Q: The target is an Appr-1-p processing protein from Streptomycetaceae: MDVIVTSDNAQLLDVWRQHLGAGLPVELWKAEPRDVPADAVMVSGMFAHGRYGGRPTPGRAQILRNGRGDGYPGLVVVPATRPAMLDAEGQPVVRPEYADISPAYFGVSRALDALREWNASGQEPRVEVLLFPLGLLGMESPADTATPESVGRAVREWVNQA

The starting binder is: MSEELEKELEEILSDLIKDEETRKKFIKGFFAVIKVFFFGAEGELKEFIDFVKKEGKKEELIEYYKYLLEEMKK

Predicted complex (target, then binder):
């Protein structure tokens, strides 16, 4: 499976290229996501919620079918979120068990595992190309070097499990 | 959050939450929840706002916030 990271921001793509790590099945394209042929697209739970019937699911990734005819692939993948809670003041916080785990690593690792299981299930389509649009995942800060490092770790571990 | 996104959210919610003080508190709470669950809350929220406006589904903002709050109580 190949991953195509997309953005319209060349500076952001340069940061990702520098911090993803070498030797991964990842390409970086300056492109509109709908112009990239792919079998599945990874998007945030917020983007998916009203469009594809998805909901943020703490601890679990989702694979949804795209029935909208909106130019995105026929499969939509939602990364897992770290479980959260309300503290004593009623403020949202990540549960302490997960506070030290990168949110990108946590979410993308589980999404890639779900895609492996999808492909093993024999369901169509088989996912050979995954579209990873930074803008639809909320990964848009060029100052954030931890997110591309975390995604690179998730992809490397996933590749090494084969 | 940008002032533009906050302004757009105020506009969408003005029909649903008439009291200005209550609406501002809702928006502040919504931003706090989104920042916990999502990587870059501003970009994702912009896409969600545009979708809600296009589809005429303003109540989905309120229902989405309620859903996220319920998940945090589990």
């Amino acid at each position: 499976m190949d991953v195509i990271v997309t953005s319209d921001n060349a500076q952001l793509l340069d940061v990702w290229r520098q911090h993803l790590g070498a030797g991964l099945p990842v390409e970086l394209w300056k492109a509109e996501p709908r112009d990239v042929p792919a079998d599945a697209v990874m998007v945030s739970g917020m983007f998916a919620h009203g469009r594809y019937g998805g909901r943020p699911t703490p601890g679990r990734a989702q694979i949804l079918r795209n029935g909208r005819g909106d130019g995105y692939p026929g499969l939509v993948v939602v990364p897992a979120t770290r479980p959260a809670m309300l503290d004593a003041e009623g403020q949202p916080v990540v549960r302490p068990e997960y506070a030290d785990i990168s949110p990108a690593y946590f979410g993308v690792s589980r999404a890639l595992d779900a895609l492996r299981e999808w492909n093993a299930s024999g369901q169509e389509p088989r996912v050979e190309v995954l579209l990873f649009p930074l803008g639809l995942l909320g990964m848009e800060s060029p100052a954030d070097t931890a997110t591309p490092e975390s995604v690179g770790r998730a992809v490397r571990e996933w590749v090494n499990q084969a | 959050m940008s002032e533009e996104l906050e302004k757009e959210l105020e506009e969408i919610l003005s029909d649903l939450i008439k009291d200005e003080e209550t609406r501002k508190k809702f928006i502040k709470g919504f931003f706090a929840v989104i920042k916990v669950f999502f990587f870059g809350a501003e970009g994702e929220l912009k896409e969600f706002i545009d979708f809600v406006k296009k589809e005429g589904k303003k109540e989905e903002l309120i229902e989405y916030y309620k859903y996220l709050l319920e998940e945090m109580k589990k």

Where do they meet?

A: The helical binder covers target residues S44 to P58, R68, T81 to V94, P103, A104 and L137 to M139. All structures and binding effects here are computed estimates, untested by experiment.

Q: Take binder substitutions G to A at position 40 and Y to E at 67. G40 hydrogen-bonds to target G138, backbone to backbone; Y67 rests on target R55 and P56. Is binding preserved, improved or reduced?

A: Preserved, by prediction, so the start remains the working design. A40 packs against G138, and E67 forms a salt bridge with R55, perhaps offsetting lost backbone hydrogen bonds.

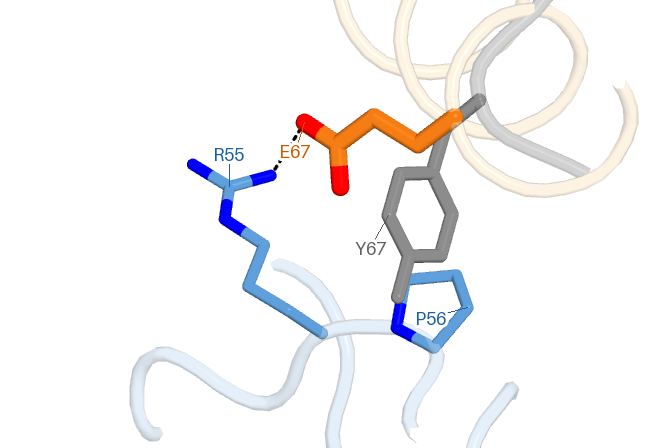
Y to E at position 67 beside target R55 and P56, with the old side chain gray, the new orange and the target blue. Only one of the repeated predictions is pictured each time, with dashes for its possible hydrogen bonds; the text counts only contacts that most of the models share.

Q: Evaluate K to L at position 73, where lysine lies against target L86.

A: No discernible effect on predicted affinity, and it is not kept. Leucine only grazes L86, apparently adding little hydrophobic contact.

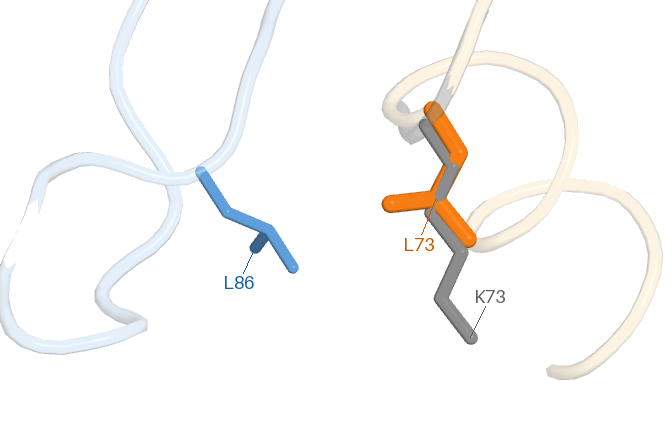
K to L at position 73, with target L86.

Q: F38 touches target G45 and M46; M72 touches target A84, M85, L86 and P92. Does F to E at 38 with M to I at 72 cost anything?

A: No, it gains predicted binding and becomes the working design. E38 hydrogen-bonds to the M46 backbone, while I72 stays on M85 and L86. The new bond may help, but neither substitution is isolated.

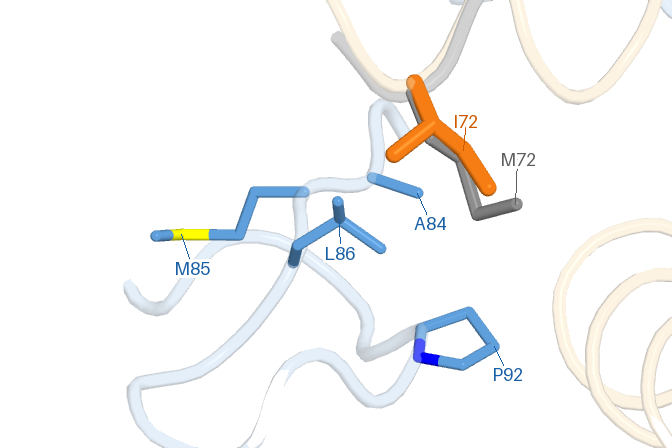
M to I at position 72, with target A84, M85, L86 and P92.

Q: V33 touches target P92; F39 touches target P79, P103, A104 and M139. How does binding fare with V to Y at 33 and F to Y at 39?

A: It is reduced in the model, so both are dropped. Y33 hydrogen-bonds to target T81, but Y39 leaves P79, and binder A32 and V36 leave P92. The larger side chains may unsettle that nonpolar packing.

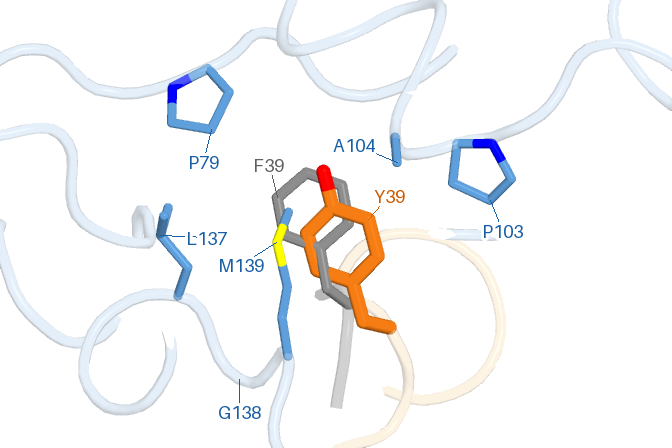
F to Y at position 39, with target P79, P103, A104 and M139.

Q: Evaluate V to W at position 36 with K to D at 74. V36 sits on target P92 and V93; K74 brushes target R95.

A: Predicted affinity falls sharply, and both are discarded. The binder has no reliable placement, so contacts cannot explain it, though tryptophan may overfill valine's space.

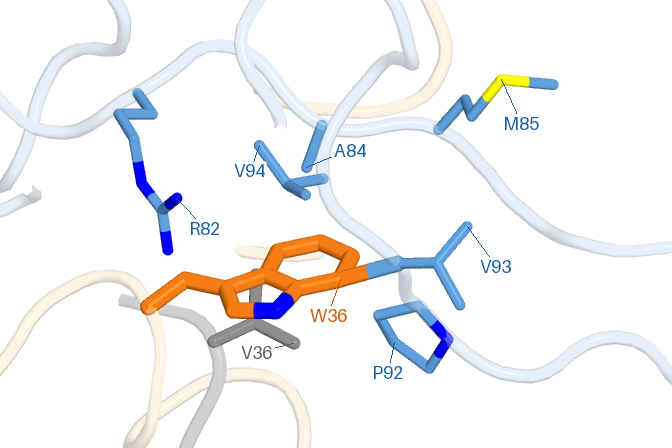
V to W at position 36, with target P92, V93 and V94.

Q: F51 lies on target G50 and R51, and E71 on target P58. Is there a cost to F to A at 51 with E to R at 71?

A: Yes, a large predicted loss, and neither stays. The bound arrangement becomes uncertain; removing the ring or reversing the charge could be responsible.

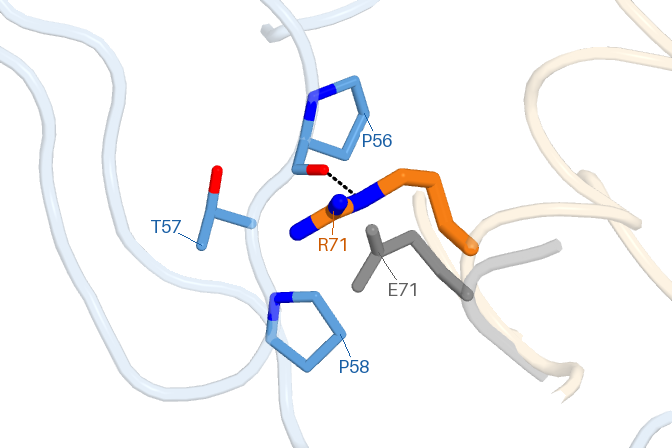
E to R at position 71, with target P56, T57 and P58.

Q: E55 pairs with target R68, and Y67 rests on target R55 and P56. Does binding hold with E to K at 55 and Y to K at 67?

A: It is greatly reduced in the prediction, so the working design stands. No dependable complex emerges, but lysines facing arginines would plausibly be repelled.

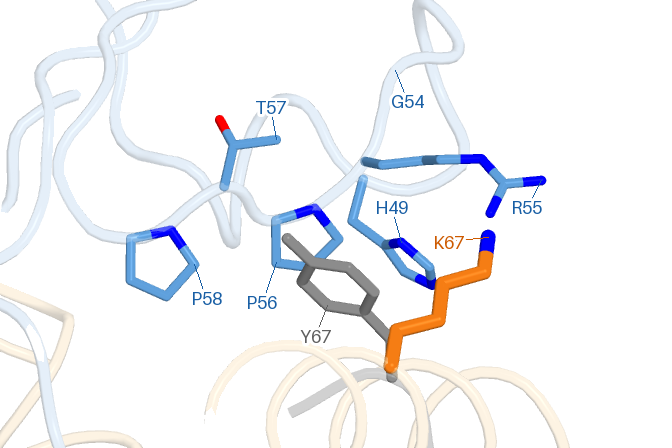
Y to K at position 67, with target H49, R55 and P56.

Q: Evaluate A to G at position 32 with E to L at 60. A32 touches target P92; E60 hydrogen-bonds to target H49.

A: Predicted affinity increases, and both enter the working design. G32 scarcely reaches P92, while L60 packs against H49 and target G50, with a backbone hydrogen bond to H49. Leucine may cover this patch better, though the credit cannot be divided.

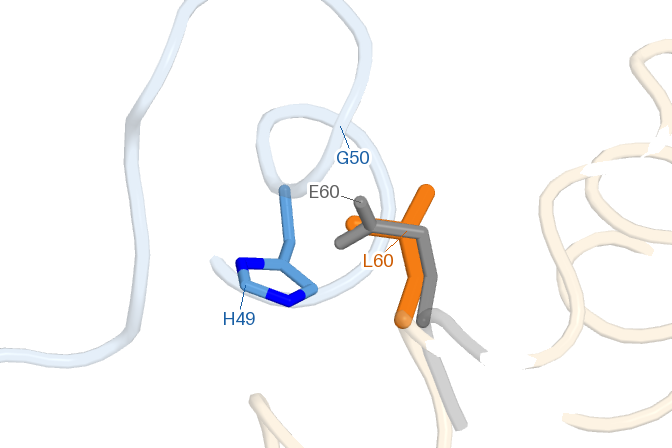
E to L at position 60, with target H49 and G50.

Q: L45 grazes target M46, and E63 grazes target H49. Does L to M at 45 with E to D at 63 cost anything?

A: Yes, much predicted binding is lost, and neither is kept. M45 packs against M46 and D63 still just brushes H49, which leaves the loss unexplained.

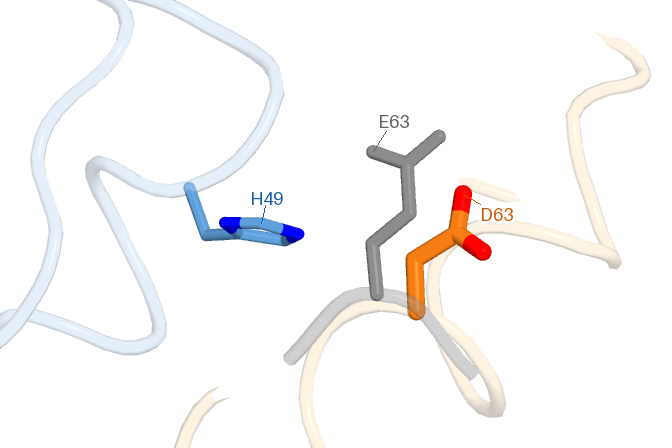
E to D at position 63, with target H49.

Q: What happens to binding when E to D at 63 accompanies E to P at 55, where glutamate pairs with target R68?

A: It is strongly reduced in the model, so both are dropped. The salt bridge disappears, as does binder G40's bond to target G138. Proline may distort the helix, although D63, still skimming H49, is common to both this variant and the previous one.

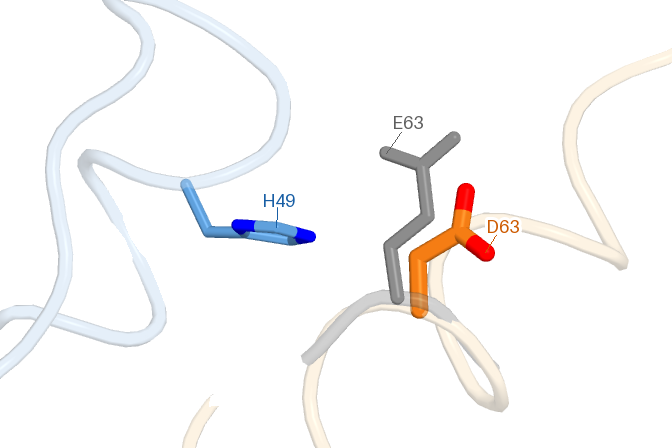
E to D at position 63, with target H49.

Q: Evaluate F to L at position 37 with G to N at 56. F37 spans target P56, P58, T81 and A84; G56 has no lasting contact.

A: Predicted affinity decreases steeply, and both are set aside. L37 only skims target T81, R82 and A84, suggesting leucine cannot fill the ring's space. N56 makes no stable contact but could strain its loop.

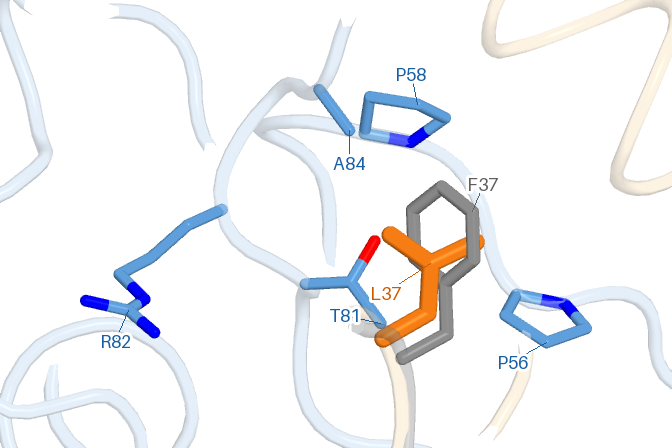
F to L at position 37, with target P56, P58, T81 and A84.

Q: V33 touches target P92, and Y67 target R55. Does V to T at 33 with Y to D at 67 cost anything?

A: Yes, heavily by prediction, so neither stays. D67 forms a salt bridge with R55 and hydrogen-bonds to target H49, but T33 hardly reaches P92, and binder V36 leaves target P92 and V93. Lost nonpolar packing may outweigh the polar gains.

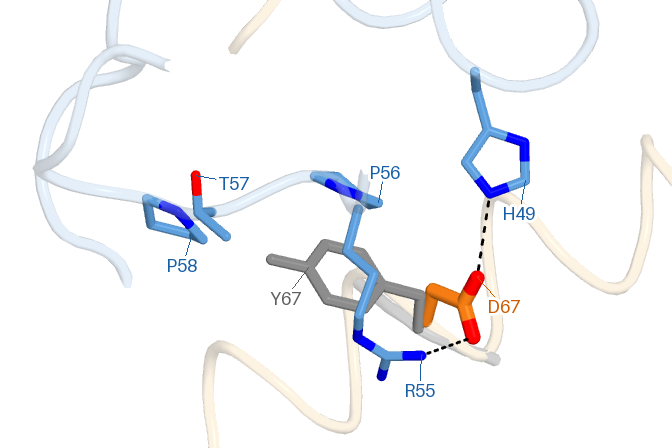
Y to D at position 67, with target H49, R55 and P56.

Q: I72 contacts target A84, M85, L86 and P92; K74 brushes target R95. Is binding preserved, improved or reduced with I to V at 72 and K to N at 74?

A: Reduced in the model, and both are dropped. N74 gains a backbone hydrogen bond to R95, but V72 loses P92, possibly because valine is too short.

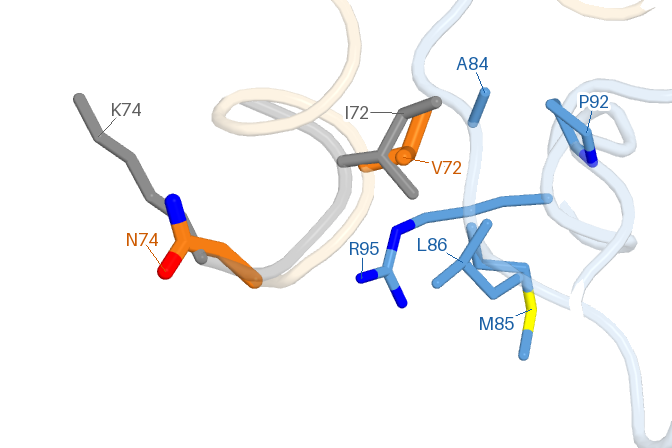
I to V at position 72 and K to N at 74, with target A84, M85, L86, P92 and R95.

Q: Evaluate E to S at position 63, where glutamate grazes target H49.

A: Predicted affinity increases, and serine joins the working design. S63 hydrogen-bonds to H49, while binder Y64 and Y67 gain contacts with that histidine. A small, uncharged side chain apparently lets the helix settle there.

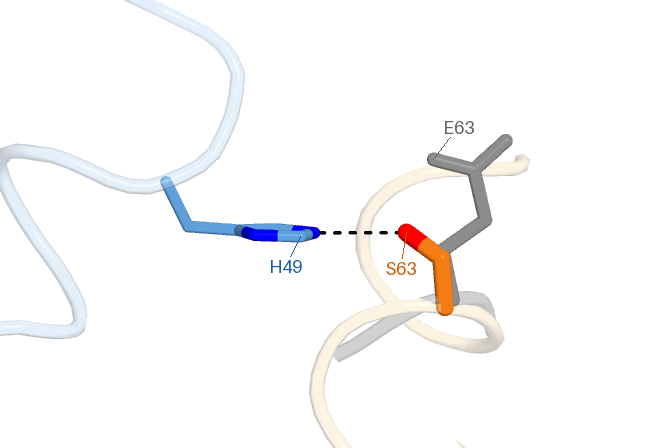
E to S at position 63, with target H49.

Q: F37 touches target P58, T81 and A84; F39 touches target P103, A104 and M139. Is there a cost to F to Y at 37 with F to I at 39?

A: Yes, a large predicted one, so both are discarded. Each keeps its partners, but binder E38 and E44 lose hydrogen bonds to target M46 and S44. The added hydroxyl may shift the fit.

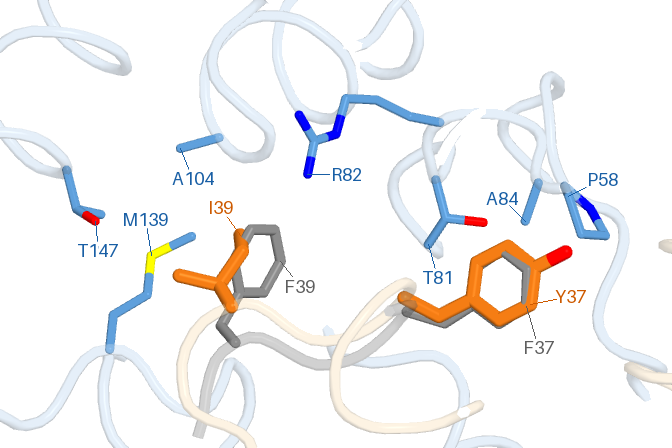
F to Y at position 37 and F to I at 39, with target P58, T81, A84, A104 and M139.

Q: How does binding fare when F to I at 39 accompanies F to Y at 51, whose ring lies on target R51 and R68?

A: It is greatly reduced in the prediction, and neither is kept. I39 retains its partners, but Y51 loses R68, and binder G40 loses its bond to target G138. Tyrosine may fit poorly here.

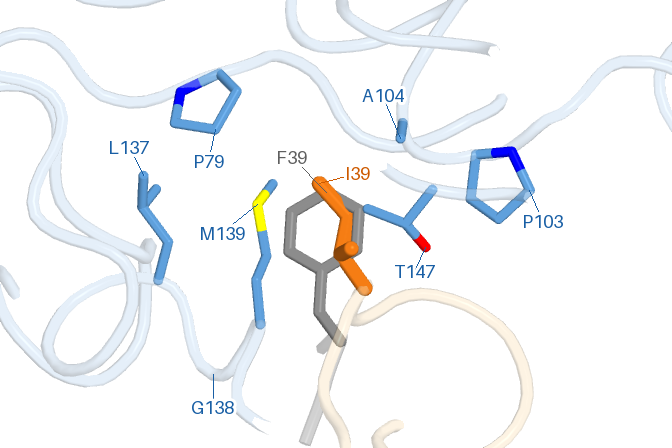
F to I at position 39, with target P103, A104 and M139.

Q: Evaluate F to I at 39 with E to Q at 44. E44 hydrogen-bonds to target S44 and touches target G138.

A: No discernible change in predicted affinity, so the working design stands. I39 loses target P103, while Q44 keeps S44 and adds a hydrogen bond to the G138 backbone. Unless Q44 compensates, isoleucine seems tolerable, pointing to the tyrosines in the two preceding losses.

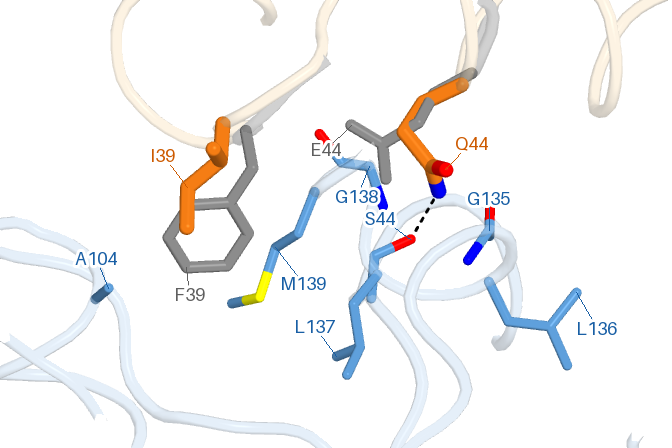
F to I at position 39 and E to Q at 44, with target S44, A104, G138 and M139.

Q: Which design is best overall?

A: The one with G32, E38, L60, S63 and I72, predicted to bind far better than the start, with a confidently modelled interface: MSEELEKELEEILSDLIKDEETRKKFIKGFFGVIKVFEFGAEGELKEFIDFVKKEGKKELLISYYKYLLEEIKK

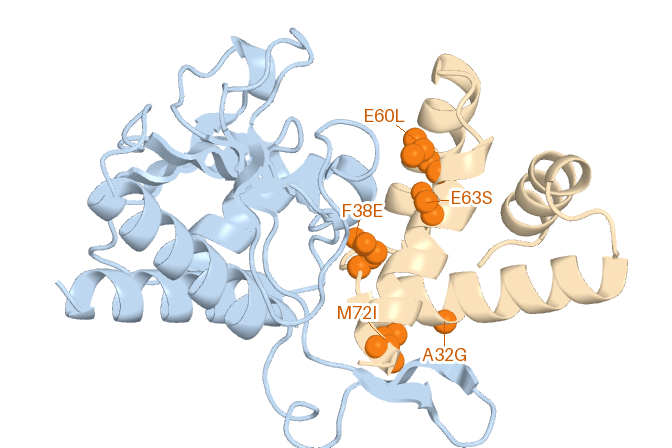
The final complex, with the target pale blue, the binder pale orange and substituted side chains as orange spheres.

Q: What does this target want from a binder?

A: The predictions favor nonpolar packing: valines at binder positions 33 and 36 and isoleucine at 72 around target P92, phenylalanine at 37 on target P58, T81 and A84, and a hydrophobic residue at 39 against target A104 and M139. Around target H49 they favor serine at 63, the only gain from a lone substitution, alongside F48, L60, Y64 and Y67. Binder F51 and E55 suit target R68, while E38, G40 and E44 supply hydrogen bonds.

They disfavor tryptophan at 36, replacing phenylalanine at 37 or 51, lysines facing target arginines, proline at 55 and aspartate at 63, though each of these warnings rests on paired substitutions.